# Substitutions in a minibinder against a Bacteroides HU domain-containing protein

The target was an HU domain-containing protein from Bacteroides.

Target sequence: MATSMNYSVVARKNPSKKDEPSKYYALAQASGELDFDEMCEAITGRTTCTETDVRAALAGIIYEAKRALKAGRIVRLGDLGSMQMGVSSKGVEKAEDFTASMIKKSRVNFRPGKGLTDITKTMAYTRVLTRSLQTPGTGGSGSEGGGSGSGEGGLEEDPLG

Starting minibinder sequence: GELSEEEVMVLVNFISAKLFGSRESLEEAKRRIRESVRRRIAEDPGITLEEYKEQLRRKVPALLQIFEPFAPASKIAAAKREFDRFLDEIQ

A model of the two together, with the target as the first chain:
Amino acid sequence: MATSMNYSVVARKNPSKKDEPSKYYALAQASGELDFDEMCEAITGRTTCTETDVRAALAGIIYEAKRALKAGRIVRLGDLGSMQMGVSSKGVEKAEDFTASMIKKSRVNFRPGKGLTDITKTMAYTRVLTRSLQTPGTGGSGSEGGGSGSGEGGLEEDPLG
Amino acid sequence: GELSEEEVMVLVNFISAKLFGSRESLEEAKRRIRESVRRRIAEDPGITLEEYKEQLRRKVPALLQIFEPFAPASKIAAAKREFDRFLDEIQ
Repeated sequence: MATSMNYSVVARKNPSKKDEPSKYYALAQASGELDFDEMCEAITGRTTCTETDVRAALAGIIYEAKRALKAGRIVRLGDLGSMQMGVSSKGVEKAEDFTASMIKKSRVNFRPGKGLTDITKTMAYTRVLTRSLQTPGTGGSGSEGGGSGSGEGGLEEDPLG
Repeated sequence: GELSEEEVMVLVNFISAKLFGSRESLEEAKRRIRESVRRRIAEDPGITLEEYKEQLRRKVPALLQIFEPFAPASKIAAAKREFDRFLDEIQ
């Protein structure tokens, strides 16, 4: 089976130059999910372990990662990548005036490892229509024209769970 | 003969603590295994301590296969050695 990533083409306008025509950009289009049950089954098939063993192992990794992150440690998971807590805060003019209550949010940042990012060297792409054009009258996952943002910290929920 | 879900979890907790956790996490995992061993021996008159320890000794290498992508091979080997040493201490 050929492996490629679907994309659609969307129009985007530069908000600073409203009198210029829009440009067209690629937007990645998901082609389904590998859900957790399918993942566990796939891992089971590559080992001498039971599916119960696989589920336990994944739970253990998550448990230790959570403890380490709460302590402010970087979690390194080999070829998968690493995790680290990040924070945002409001600003103050003098450092001595800063207190922990000024921290607005904390979040888990994931840095993909080499084992994942190497796929970018051999990516193949297949153009598709946006979902609104593929199925008339059906509400699709995306809207035309710049529907998905790439902004920092504004990520939508991860469908991988 | 198979280990229960709970019994597997205590082994996984040892492995996870050794590979990714702290010394505190590892010592807690060891305490949990000792408790699990005592409970199993008390509840199952058909197995000896040494038979059960051998069951655990065989299971850990299988579990470590799952962890191999997430840790250096040297750490995987060290986790196995520490587990075997820990089992030898259990009486």

All structures and outcomes here express how a predictive model saw the interface, and none was measured experimentally.

## 1. Lys18→Phe and Phe70→Leu

The first mutant, carrying Lys18→Phe and Phe70→Leu, scored above the starting design. Phe70, on the binder's third helix, had rested against the target's Ile61, Leu77 and Leu80, with a main-chain hydrogen bond to target Gly78. Leucine kept all of these, although binder Ile66 lost contact with target Asp53.

Position 18, on the binder's first helix, had no stable contact with the target before or after. Leucine may have fitted the aliphatic patch more easily than a rigid ring, but the contacts did not explain the gain, and neither substitution could be credited alone. Both were carried forward in the running best.

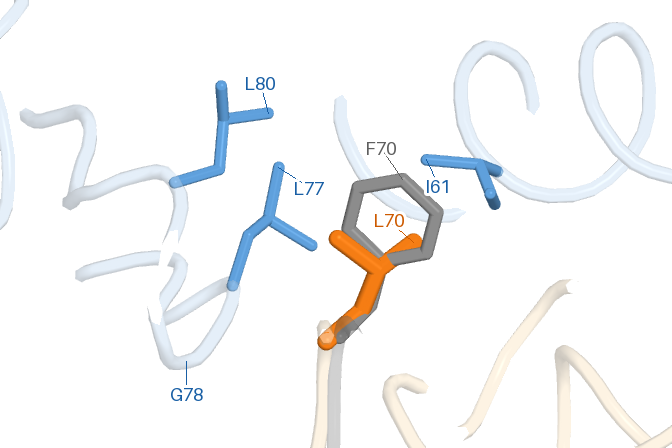
Phe70→Leu, with the old side chain in gray, the new one in orange, and target Ile61, Leu77, Gly78 and Leu80 in blue. The close-ups each come from a single predicted structure, whose polar contacts are dashed; the text counts only contacts that most of the models share.

## 2. Leu63→Arg, Phe67→Ile and Pro69→Met

With Leu63→Arg, Phe67→Ile and Pro69→Met, the binder came out far behind the running best in the prediction. On its third helix, Leu63 had lain against target Asp53, Phe67 had covered target Ala57 and Ile61, and Pro69 had shared a backbone hydrogen bond with target Asp79.

The mutant could not be placed reliably, so its contacts were unknown. Arginine might in principle pair with the aspartate, but a smaller side chain at 67 or the loss of proline's rigidity could have outweighed any such benefit.

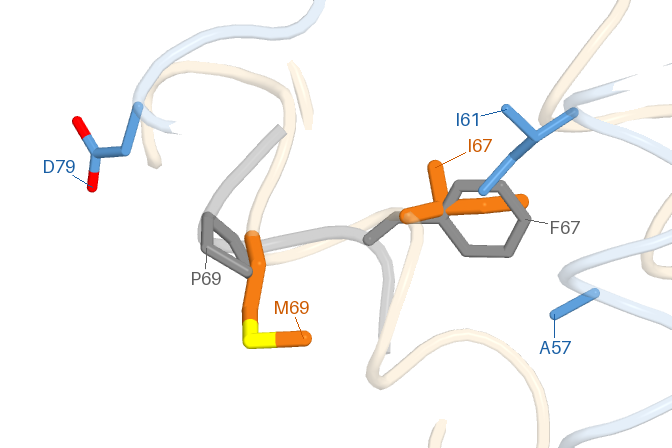
Pro69→Met and Phe67→Ile, superimposed on the earlier design's pose, with target Ala57, Ile61 and Asp79.

## 3. Glu5→Thr and Val12→Tyr

Glu5→Thr and Val12→Tyr together scored far below the running best. Both lay on the binder's first helix, where Glu5 had met target Thr52 and Val12 had faced target Ala56 and Ala57. No dependable complex emerged for the mutant. Alanines let a neighbouring helix approach closely, so tyrosine may have been too bulky, although the shorter side chain at position 5 could also have contributed.

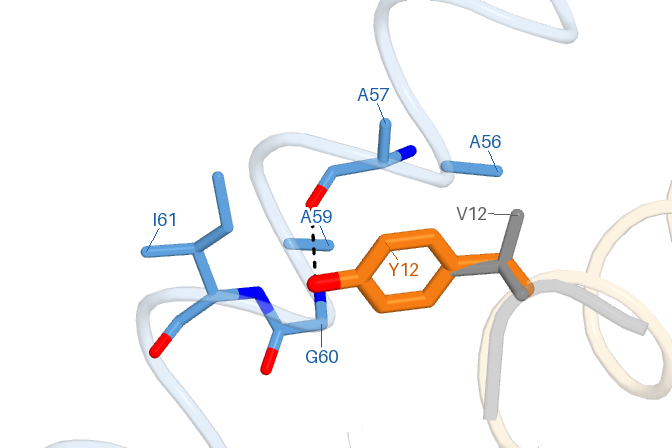
Val12→Tyr beside target Ala56, Ala57, Ala59, Gly60 and Ile61.

## 4. Val12→Ala and Ile66→Tyr

The pairing of Val12→Ala with Ile66→Tyr fell far behind the running best in the prediction. Binder Val12 had contacted the target's Ala56 and Ala57, while Ile66, on the third helix, had nestled among the target's Cys49, Val54 and Ala57. The mutant's position on the target was uncertain. Alanine might have left a gap, or tyrosine might have crowded a site suited to isoleucine, and this mutant alone could not distinguish the two.

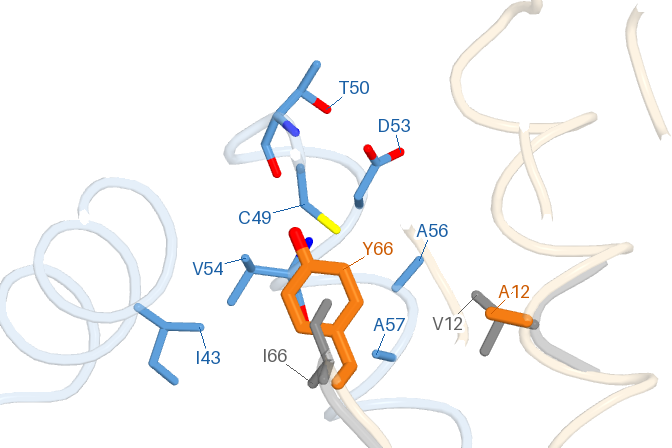
Ile66→Tyr and Val12→Ala, overlaid on the earlier design's pose, with target residues including Cys49, Val54, Ala56 and Ala57.

## 5. Pro69→Val and Leu70→Phe

A mutant combining Pro69→Val with the reversion Leu70→Phe scored far below the running best. Binder Val69 retained the backbone hydrogen bond to target Asp79. Phe70, like the leucine, touched the target's Ile61, Leu77 and Leu80 and bonded to its Gly78, and binder Ile66 regained contact with target Asp53.

Such similar contacts left the large drop unexplained. It agreed with a preference for leucine at 70, as the first mutant had suggested, but proline's restraint on the backbone may have mattered as much.

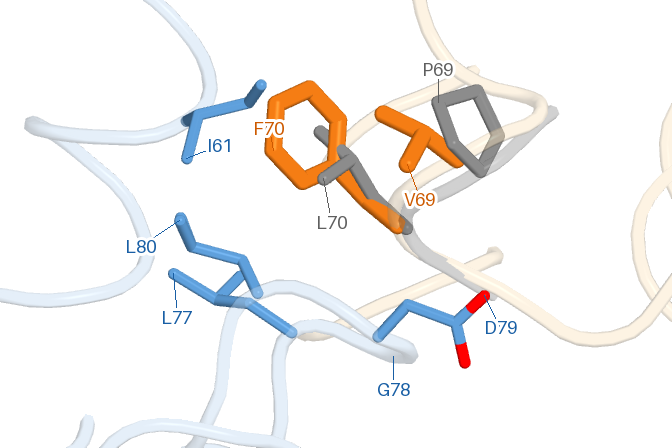
Leu70→Phe and Pro69→Val with target Ile61, Leu77, Gly78, Asp79 and Leu80.

## 6. Ser16→Arg and Ala17→Ser

The prediction put Ser16→Arg with Ala17→Ser far behind the running best. On the binder's first helix, Ser16 had sat against target Gly60. Arginine kept that contact, reached target Tyr63 and Glu64, and formed a salt bridge with the latter. Binder residue 17 only grazed that glutamate in either form.

Elsewhere, binder Lys59 gained close contact with target Asp53, but Ser25, on the second helix, lost its hydrogen bonds to target Glu64 and Arg67. The long arginine may have disturbed that polar network, illustrating how a new salt bridge can come at the expense of existing interactions.

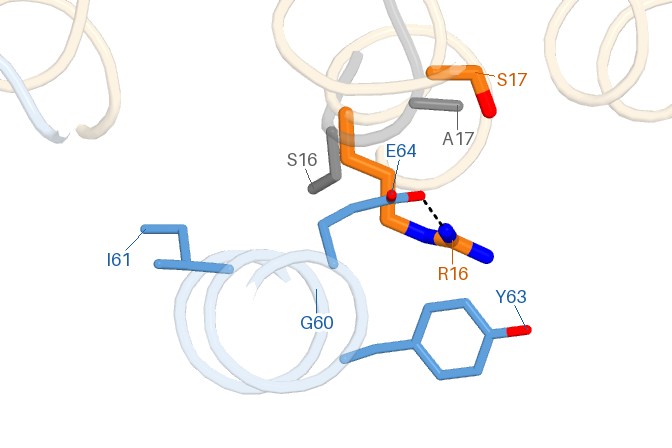
Ser16→Arg and Ala17→Ser near target Gly60, Ile61, Tyr63 and Glu64.

## 7. Val8→Leu and Phe67→Val

Introducing Val8→Leu and Phe67→Val gave a mutant that scored far below the running best. Val8, on the binder's first helix, had touched target Asp53, and binder Phe67 had spanned target Ala57 and Ile61. No trustworthy arrangement was found after the change. Valine probably lacked the ring's reach, as isoleucine may have in mutant 2, though crowding by the larger Leu8 remained possible.

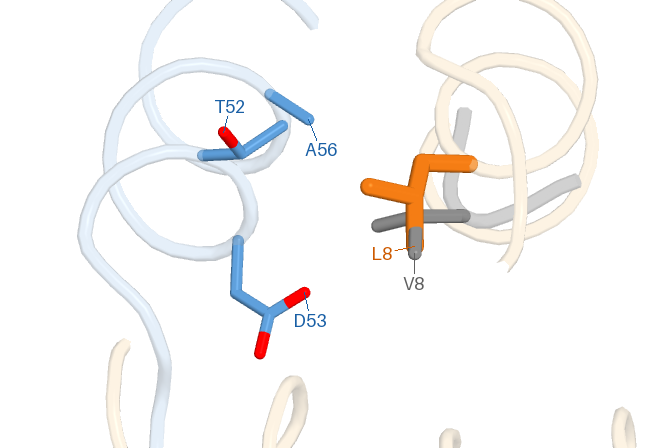
Val8→Leu alongside target Thr52, Asp53 and Ala56.

## 8. Ser22→Tyr, Ile66→Asn and Phe67→Trp

Ser22→Tyr, Ile66→Asn and Phe67→Trp jointly came out far behind the running best in the prediction. Ser22, in a binder loop, had merely brushed target Arg73, whereas Ile66 and Phe67 had together covered the target's Cys49, Val54, Ala57 and Ile61.

The new contacts could not be established. Asparagine would have brought a polar amide to a largely nonpolar surface, where burial is costly without hydrogen-bonding partners, and tryptophan may have exceeded the available space.

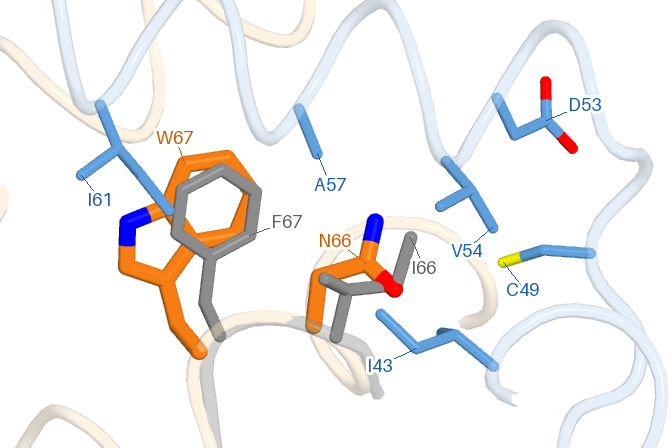
Ile66→Asn and Phe67→Trp, placed on the earlier design's pose, with target residues including Cys49, Val54, Ala57 and Ile61.

## 9. Lys59→His and Ala71→Thr

The mutant bearing Lys59→His and Ala71→Thr scored far below the running best. Lys59, on the binder's third helix, had formed a salt bridge with target Asp53, and Ala71, in the following loop, had made marginal contact with target Gly78. How the mutant would sit was unresolved. Histidine is shorter than lysine and mostly uncharged at neutral pH, making loss of the salt bridge a plausible cause, although the threonine was not tested separately.

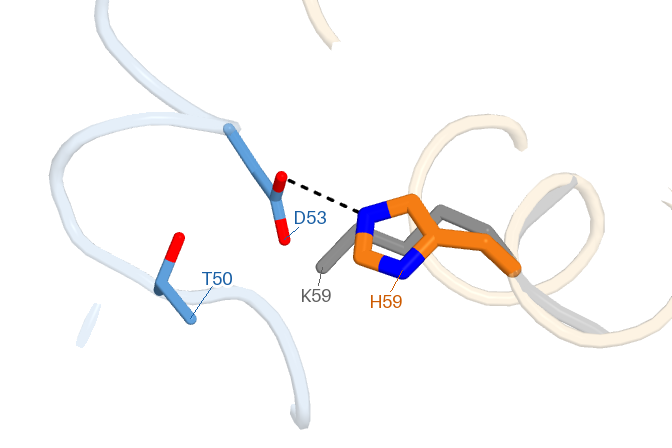
Lys59→His with target Thr50 and Asp53.

## 10. Phe20→Tyr and Leu70→Met

Phe20→Tyr and Leu70→Met left the design far behind the running best in the prediction. Binder Phe20, on the first helix, and Leu70 had converged on target Leu77, with the binder's leucine also meeting target Ile61 and Leu80. Although both substitutions were conservative, the mutant had no convincing placement. This hydrophobic patch may have accommodated a tyrosine hydroxyl poorly, or favored leucine's branched shape over flexible methionine.

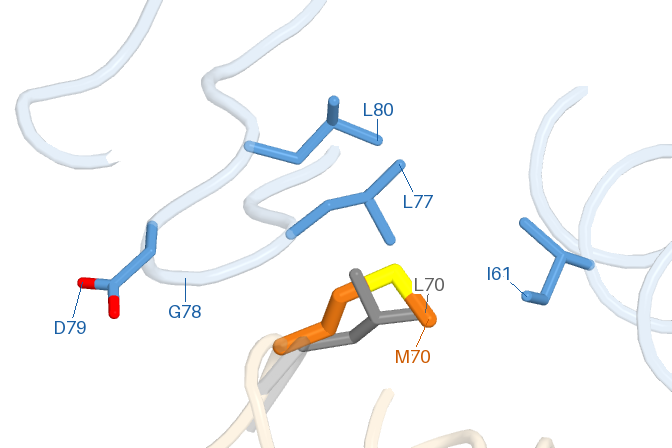
Leu70→Met among target Ile61, Leu77, Gly78, Asp79 and Leu80.

## 11. Lys59→His, Ile66→Met and Pro69→Leu

Carrying Lys59→His, Ile66→Met and Pro69→Leu, this mutant scored far below the running best. The original third-helix residues had supplied, respectively, the salt bridge to target Asp53, contact with target Cys49, Val54 and Ala57, and the backbone bond to target Asp79. The modelled complex was too uncertain to show what survived. Each position had already been altered in another low-scoring mutant, but never alone, so the cause could not be assigned.

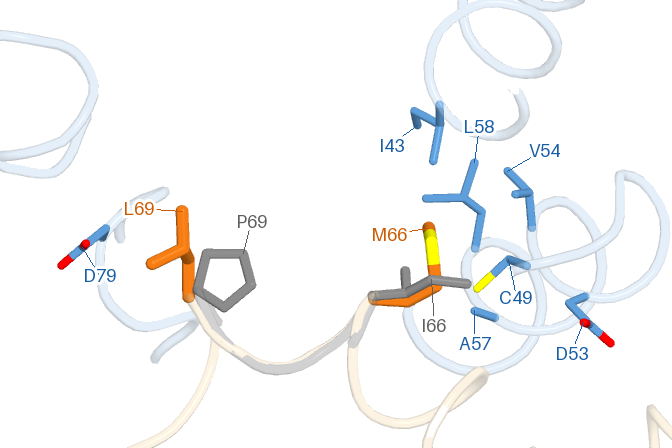
Ile66→Met and Pro69→Leu with target residues including Cys49, Val54, Ala57 and Asp79.

## 12. Val12→Ala and Lys75→Arg

Val12→Ala with Lys75→Arg came out ahead in the prediction and became the running best. Binder Ala12 kept valine's contact with target Ala56 but no longer reached Ala57. Along the same helix, Val8 moved from target Asp53 to target Thr52, Met9 gained target Ala59, and Ser16 formed a hydrogen bond to the backbone of target Ile61.

These changes suggested that the smaller side chain let the first helix settle differently against the target. Position 75, on the binder's fourth helix, made no lasting target contact as either residue, though an indirect effect was possible. The result also made Ile66→Tyr the likelier liability in mutant 4.

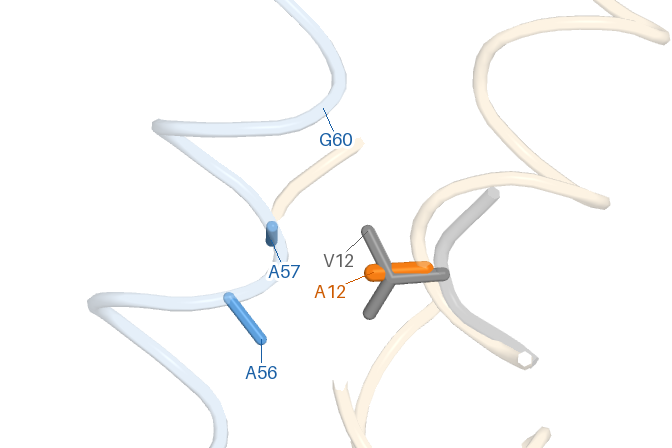
Val12→Ala opposite target Ala56, Ala57 and Gly60.

## 13. Gln65→Leu and Leu70→Ile

The combination of Gln65→Leu and Leu70→Ile scored below the new running best. Gln65, on the binder's third helix, had touched target Thr47 and hydrogen-bonded to both the backbone and side chain of target Thr48. Leucine, whose side chain cannot make such bonds, rested against target Cys49 instead.

Ile70 preserved the contacts of Leu70. Elsewhere, binder Ile66 gained contact with target Asp53, while binder Glu28 lost its salt bridge to target Arg67. The lost polar interactions offered a reasonable explanation, though isoleucine's different branching may also have counted.

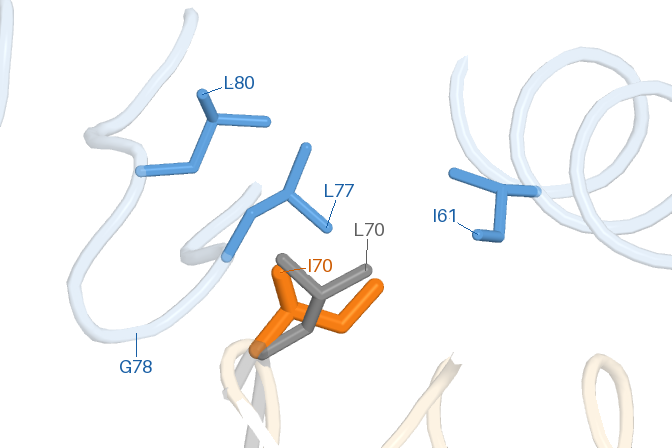
Leu70→Ile beside target Ile61, Leu77, Gly78 and Leu80.

## 14. Ser4→Thr, Asn13→Tyr and Ala62→Val

Ser4→Thr, Asn13→Tyr and Ala62→Val together scored above the running best, and all were carried forward. On the binder's first helix, Asn13 had scarcely reached target Gly60, whereas tyrosine lay against both Gly60 and Tyr63. On the third, Ala62 had skimmed target Thr48, Cys49 and Asp53, whereas valine made definite contact with Cys49, as binder Gln65 now did too.

Binder residue 4, in a loop, had no persistent target contact either way. The gain plausibly came from filling loosely occupied space beside existing contacts, but the individual contributions were not separable.

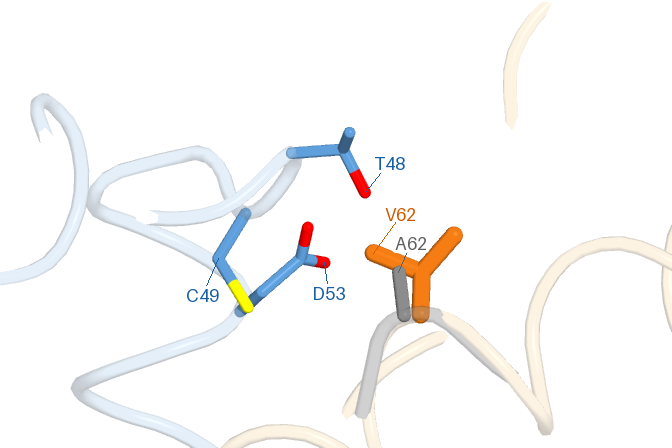
Ala62→Val near target Thr48, Cys49 and Asp53.

## 15. Glu28→Phe and Phe67→Tyr

In the prediction, Glu28→Phe with Phe67→Tyr came out far behind the running best. Glu28, on the binder's second helix, had formed a salt bridge with target Arg67, and binder Phe67 had lain over target Ala57 and Ile61. No reliable binding geometry was obtained. Phenylalanine at 28 could not have sustained the charge pair, and the added hydroxyl at 67 may have been buried without a partner.

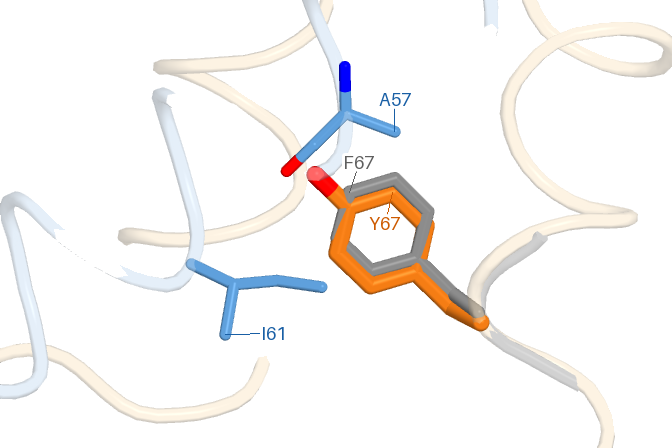
Phe67→Tyr, superimposed on the earlier design's pose, with target Ala57 and Ile61.

## The resulting design and the target's preferences

Mutant 14 was the best overall, scoring far above the starting design with a confidently predicted interface. It carried Ser4→Thr, Val12→Ala, Asn13→Tyr, Lys18→Phe, Ala62→Val, Phe70→Leu and Lys75→Arg.

Final minibinder sequence: GELTEEEVMVLAYFISAFLFGSRESLEEAKRRIRESVRRRIAEDPGITLEEYKEQLRRKVPVLLQIFEPLAPASRIAAAKREFDRFLDEIQ

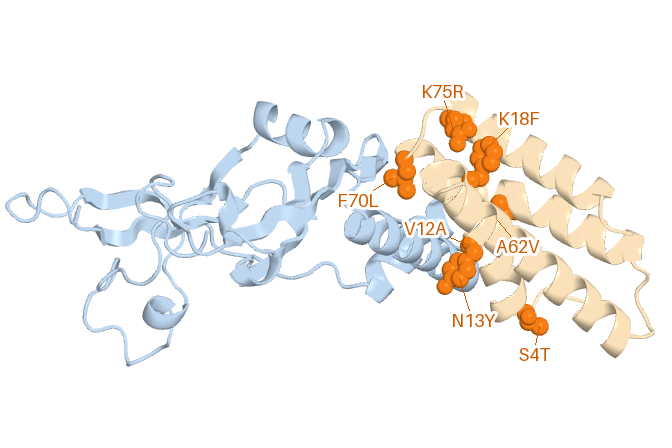
The final complex, with the target in pale blue, the binder in pale orange, and side chains that differ from the start as orange spheres.

Because substitutions always came in groups, preferences at single positions remained inferences. The predictions favored a closely fitted hydrophobic centre: binder Ile66 against target Cys49 and Ala57, Phe67 against target Ala57 and Ile61, and Leu70 with Phe20 around target Leu77. Binder Pro69 and Leu70 added backbone bonds to target Asp79 and Gly78. Small residues were favored at binder positions 12 and 16, facing target Ala56 and Gly60, while the loosely engaged positions 13 and 62 accepted the larger tyrosine and valine.

Around this centre, the predictions favored complementary polar groups: a positive charge at binder position 59 for target Asp53, a negative charge at 28 for target Arg67, and hydrogen-bonding side chains at 65 and 25 for target Thr48 and Glu64, respectively. They disfavored mutants that lost these polar interactions, added bulk at binder positions 12 or 16, or replaced the binder's Phe20, Ile66, Phe67, Pro69 or Leu70, even where the replacement was chemically similar.